Substitutions in a minibinder against an Actinomycetota monooxygenase

A phenylalanine on an accessible β-strand, with several arginines nearby, marked the site on the target, a monooxygenase from Actinomycetota. All structures and binding effects below were computed, and are plausible estimates rather than measurements.

Target sequence: MTDRHVKMVGPVVRGMDADLAEAVIEAVEIDNPGAQVHVDDRGGYIRVSVPQRCRLTQTSLEEALGRPFPLAQLEPSLSAFAGRMNLTDDEIVWYLDRED

Starting 94-residue binder: PKITEKEFNKILKKLAKAAKEAKKKNPDVKEVDYSDKGFSIAVKGDEGVAQYTLLVRKGEPPSIQLAIMLDMLEQIKNFNPEVYELIMKYLEEQ

Structure prediction before any mutation:
């Protein structure tokens, strides 16, 4: 089965802004080609998970939204995340912490 | 069930305290961080260390923040059930 014990990373986004949450899902699917994107929609929030590394670019997010959207504006809609998070002007990456 | 922001913050503080106690007892708890910005925990499982971060967000309903916290605990349970049980034990003792 596909539900392996693989370390998953990625954001939890408020579900109140359905357009933004859907755009995040679409952008993650675009930005992580070949990866299995898992979406858990709990009504009030949406968890998006990708094995090992989850990338979300401003370009893909803006295209999914149909309007300009600086990545910094996503931060207030992030309620949680798994993995370490690195935010730049162009992308957000959630990744595994390699400690050994 | 509706809870207040103050009640949620108290529950989160108790979780952080329980996680710190769990860290003393189980070396699979690698990091526990707690501040006014949120809570983070790093837990070792069979395939490495997973980190979970919950952010405290002003304007987000406390009931939604609680649901997210419970979801994070479920993820910890699936990843390392012994750490989960220890955290829940210390939560109940408070």
């Amino acid at each position: 089965m596909t539900d392996r014990h693989v370390k998953m990373v990625g954001p939890v986004v408020r579900g109140m802004d359905a357009d933004l949450a859907e755009a995040v899902i679409e952008a993650v699917e675009i930005d992580n080609p070949g990866a299995q994107v898992h979406v858990d929609d709990r009504g009030g929030y949406i968890r998006v998970s990708v094995p090992q590394r989850c990338r979300l670019t401003q370009t893909s997010l803006e295209e999914a939204l149909g309007r300009p959207f600086p990545l910094a504006q996503l931060e207030p809609s992030l309620s949680a995340f798994a993995g370490r998070m690195n935010l730049t002007d162009d992308e957000i990456v959630w990744y595994l912490d390699r400690e050994d | 069930p509706k809870i207040t922001e103050k009640e949620f913050n108290k529950i989160l503080k108790k979780l952080a305290k329980a996680a710190k106690e769990a860290k003393k007892k189980n070396p699979d708890v690698k990091e526990v961080d707690y501040s006014d910005k949120g809570f983070s925990i790093a837990v070792k499982g069979d395939e490495g260390v997973a980190q979970y971060t919950l952010l405290v967000r002003k304007g987000e309903p406390p009931s939604i923040q609680l649901a997210i916290m419970l979801d994070m605990l479920e993820q910890i349970k699936n990843f390392n059930p012994e750490v989960y049980e220890l955290i829940m034990k210390y939560l109940e003792e408070q």

The binder's third strand paired with the backbone of target Ser79, Phe81 and Gly83, while its second helix lay against target Val12, Tyr45, Arg42 and Arg47. Each variant carried substitutions in the binder and was compared with the baseline, the best design up to that point.

In E31K+L54F+I68T, the original Glu31 formed a salt bridge with target Arg84, Leu54 grazed target Ser79 and Ala80, and Ile68 rested on target Val12 and Tyr45. The combination was predicted to hurt binding greatly. Phe54 remained marginal, Lys31 lost the bridge, and Thr68 made only faint contact. Charge reversal and lost hydrophobic packing were both plausible causes.

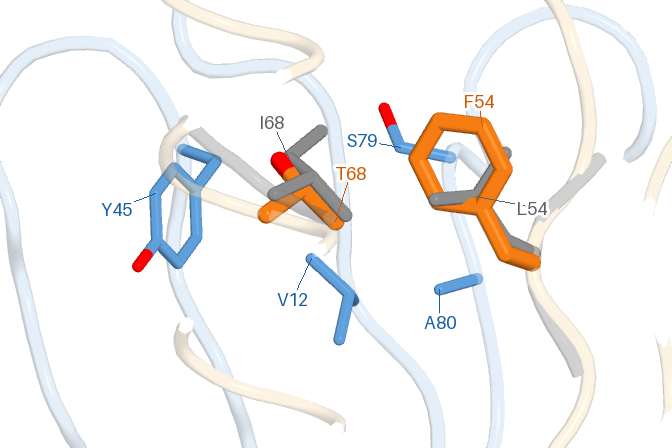
I68T and L54F near target Val12, Tyr45, Ser79 and Ala80, with old side chains gray, new ones orange and target residues blue. The close-ups each come from a single predicted structure, whose polar contacts are dashed; the text follows the consensus of the predictions, so the two can differ.

E47I+Y52F+P61A replaced residues in light contact with the target: Glu47 with His5 through Lys7, Tyr52 with Phe81 and Ala82, and Pro61 with Met16. The variant was computed to be affinity-lowering. Ile47 settled against target His5 and Val6, but Phe52 lost Ala82 and Ala61 lost Met16. These small changes identified no clear cause.

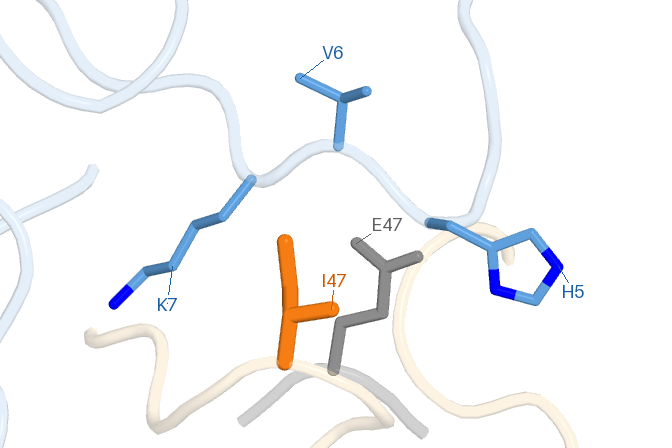
E47I beside target His5, Val6 and Lys7.

L55M altered a third-strand leucine that lay against target Leu78, Ser79 and Phe81. This variant was predicted to be a weaker binder than the baseline. Methionine kept the same contacts, so its greater flexibility or unbranched shape may have suited the surface less well.

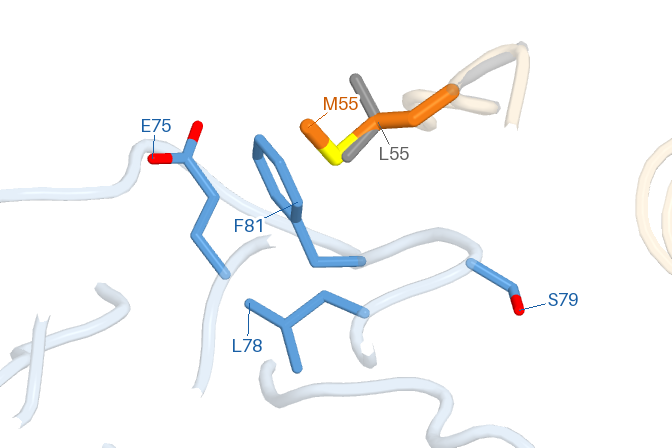
L55M with target Glu75, Leu78, Ser79 and Phe81.

Y90F removed a hydroxyl from a third-helix residue with no lasting target contact. The modelled hold on the target was neither tighter nor looser. Phe90 also stayed off the interface, and new contacts elsewhere, including a salt bridge from binder Glu47 to target Lys7, brought no evident benefit.

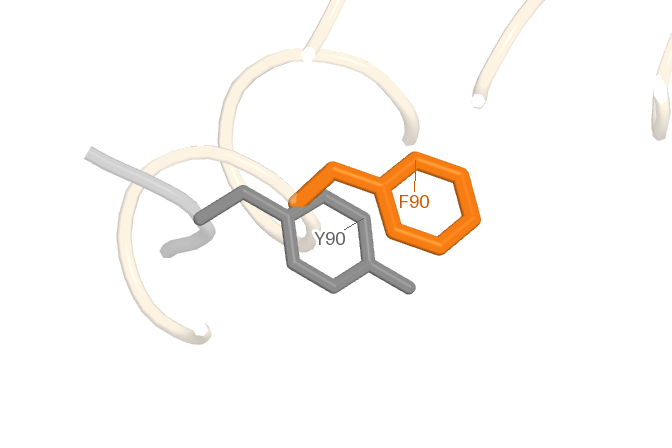
Y90F, with no target residue near enough to draw.

In Q51L+E60D+I68L, Gln51 had hydrogen-bonded to target Gly83 and Arg84, Glu60 had engaged target Arg14 and Ser79, and Ile68 had covered target Val12 and Tyr45. Together the substitutions hurt predicted binding. Leu51 kept the backbone bond but traded the Arg84 hydrogen bond for packing, Asp60 kept its contacts, and Leu68 exchanged Val12 for Ser79. Either loss could have contributed.

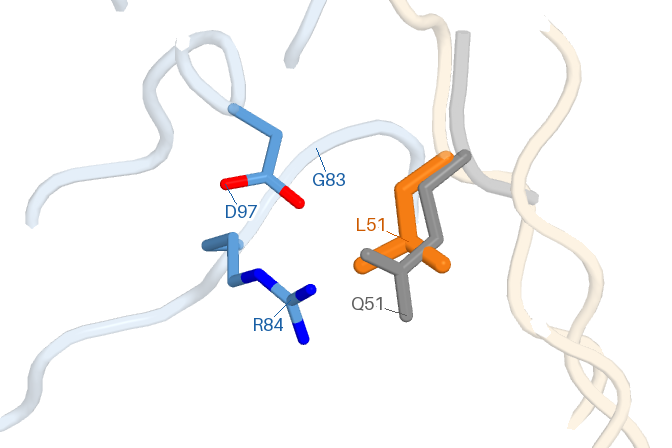
Q51L near target Gly83, Arg84 and Asp97.

D33S+Q51P+Y90F changed Gln51, the partner of target Gly83 and Arg84, and two residues away from the interface. The variant was predicted to be affinity-enhancing and became the baseline. Pro51 retained the backbone bond to Gly83 and packed against both partners, while binder Val49 reached target Asp97. Leucine had made the same contacts at position 51, so proline's rigidity may have mattered, although its effect was not isolated.

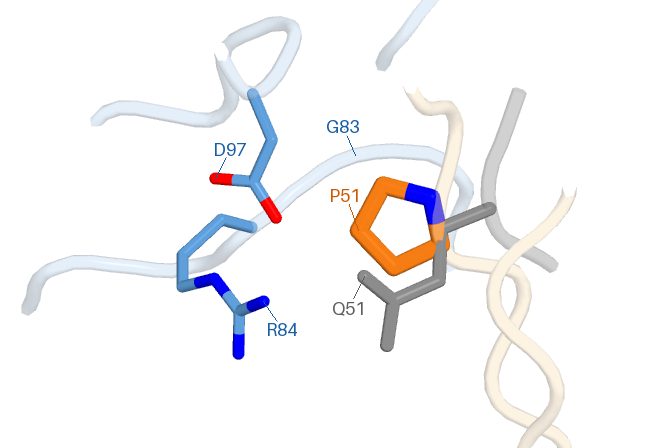
Q51P near target Gly83, Arg84 and Asp97.

R57M replaced a loop arginine that hydrogen-bonded to the backbone of target Glu75 and Leu78 and leaned on Pro76. It was modelled as a far weaker binder than the baseline. Met57 touched target Pro76, Leu78 and Ser79 without hydrogen bonding, and binder Leu55 lost its packing against the latter two. The arginine's bonds probably anchored this end of the paired strands.

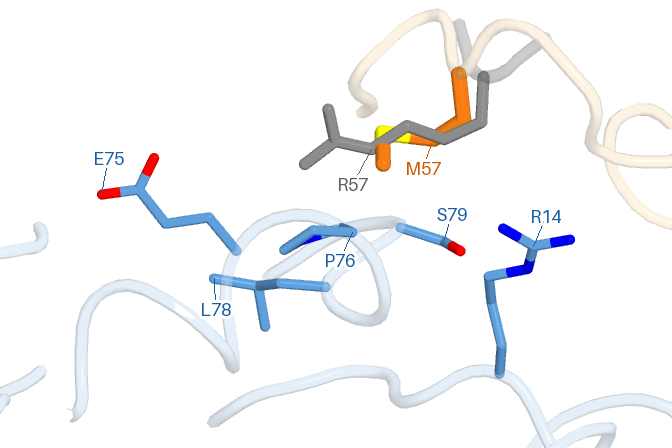
R57M among target Glu75, Pro76, Leu78 and Ser79.

E47I+T53V+R57M removed the same arginine, along with Glu47, which contacted target Val6 and Lys7, and Thr53, which paired with target Phe81. The predicted hold was looser. Ile47 lay against Lys7 and Val53 preserved the pairing, but the losses at binder positions 55 and 57 recurred. The penalty was smaller than for R57M alone, suggesting partial compensation by one or both companions.

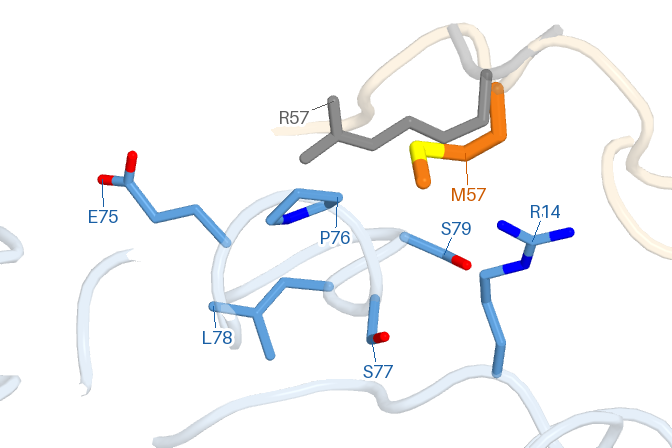
R57M with target Arg14 and Glu75 through Ser79.

In D46F+I64E+F79H, Asp46 had lacked a stable partner, whereas Ile64 and Phe79 of the second helix had rested on target Gly44 and Lys7, respectively. The set neither helped nor hurt computed binding. The binder shifted, with Phe46 meeting target Arg47, Glu64 skimming Arg14, and His79 skimming Arg42 and Arg47. New packing may have offset the contacts lost.

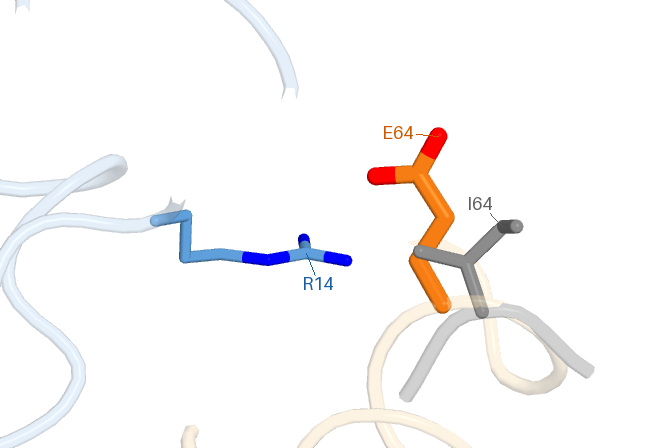
I64E near target Arg14, with the old binder laid onto the new pose.

L55S shortened the strand residue that sat against target Leu78 and Ser79. The prediction classed it as affinity-lowering. Serine kept the backbone bond to Ser79 but none of the packing. Taken with L55M, this suggested that both the bulk and the shape of leucine mattered.

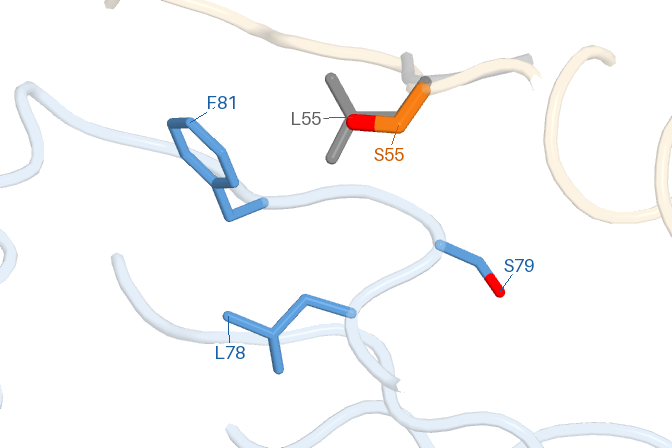
L55S facing target Leu78, Ser79 and Phe81.

R57K exchanged the arginine bonded to the backbone of target Glu75 and Leu78 for lysine. The variant was no different from the baseline in predicted binding. Lys57 kept those bonds and formed a salt bridge with Glu75. Unlike methionine, it supplied the positively charged hydrogen-bond donor that this site appeared to need.

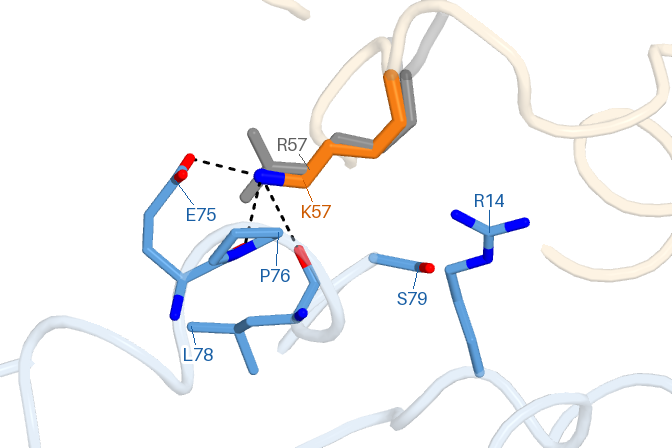
R57K among target Glu75, Pro76, Leu78 and Ser79.

D71E lengthened a second-helix aspartate that bridged target Arg42 and Arg47. The computed hold was essentially unchanged. Glu71 kept both salt bridges and reached target Tyr45, while binder Gln75 lost contact with Arg47. Charge seemed more important here than length.

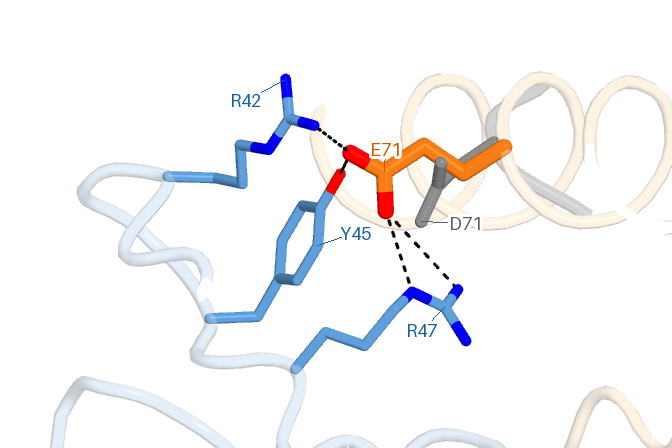
D71E with target Arg42, Tyr45 and Arg47.

F79V replaced the binder's helical phenylalanine that lay against target Lys7. The substitution was predicted to help binding and was carried forward. Val79 scarcely reached Lys7, but binder Gly48 gained a backbone hydrogen bond to it, while binder Val49 lost one to target Asp97. The smaller side chain may have let the neighboring loop settle, although histidine had also released Lys7, in a combination with no net gain.

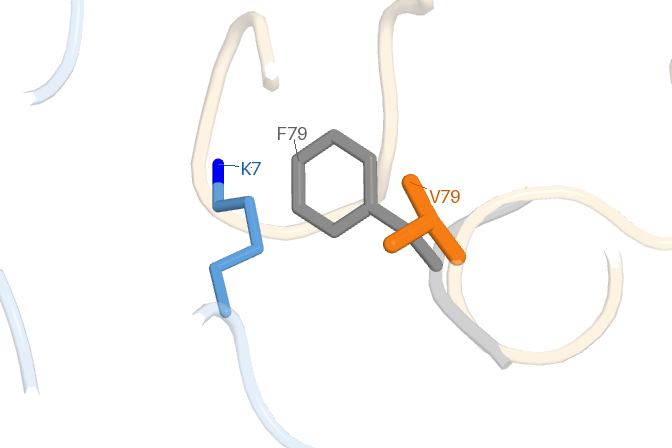
F79V beside target Lys7.

A50N enlarged a third-strand alanine that also touched target Lys7. The variant was computed to be affinity-enhancing and became the baseline. Asn50 still rested on Lys7, binder Glu47 gained packing against target His5, and the hydrogen bond from binder Gly48 disappeared. The contacts did not clearly explain the gain.

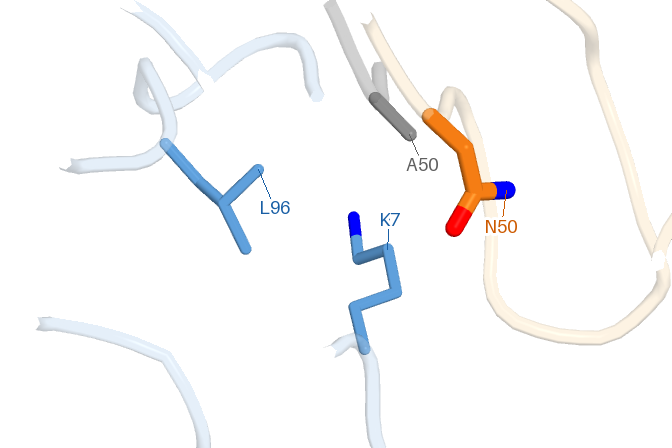
A50N near target Lys7 and Leu96.

P61A removed a loop proline that leaned on target Met16. This variant was predicted to bind about as well as the baseline. Ala61 made no lasting contact, implying that this packing contributed little.

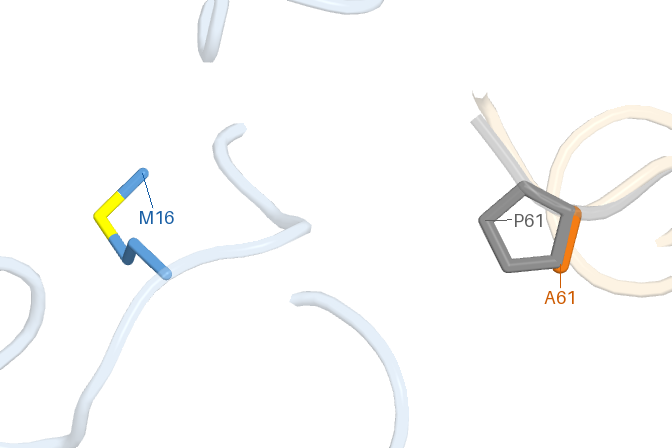
P61A near target Met16.

E47D shortened a loop glutamate that lay against target His5 and Lys7, with a backbone hydrogen bond to the latter. The expected hold was neither tighter nor looser. Asp47 reproduced those contacts, which apparently did not require the longer side chain.

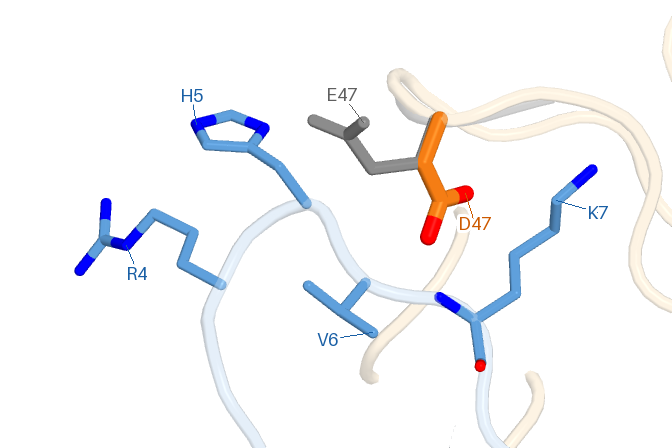
E47D alongside target Arg4, His5, Val6 and Lys7.

The best design overall carried D33S+A50N+Q51P+F79V+Y90F. Its interface was modelled with confidence, and its predicted binding was far better than that of the starting design.

Final sequence: PKITEKEFNKILKKLAKAAKEAKKKNPDVKEVSYSDKGFSIAVKGDEGVNPYTLLVRKGEPPSIQLAIMLDMLEQIKNVNPEVYELIMKFLEEQ

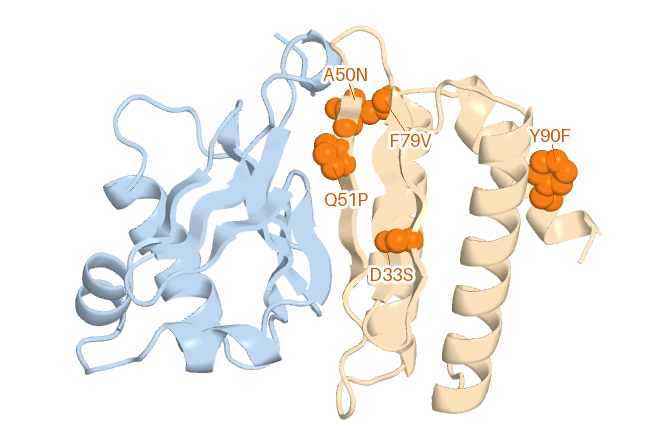
The final complex, with the target pale blue, the binder pale orange and side chains that differ from the start as orange spheres.

Overall, the predictions favored a binder strand paired through positions 51, 53 and 55 with target Gly83, Phe81 and Ser79, with leucine at 55 and arginine or lysine at 57. Near target Lys7 they preferred asparagine at 50 and valine at 79, and either acidic residue served at 71, opposite target Arg42 and Arg47. Support for binder Pro51, for Glu31 opposite target Arg84, and for Ile68 on target Val12 and Tyr45 came only from combined substitutions. The predictions disfavored methionine or serine at 55 and, most clearly, loss of the charged donor at 57, and they cautioned against combining a positive charge at 31 with a small polar residue at 68.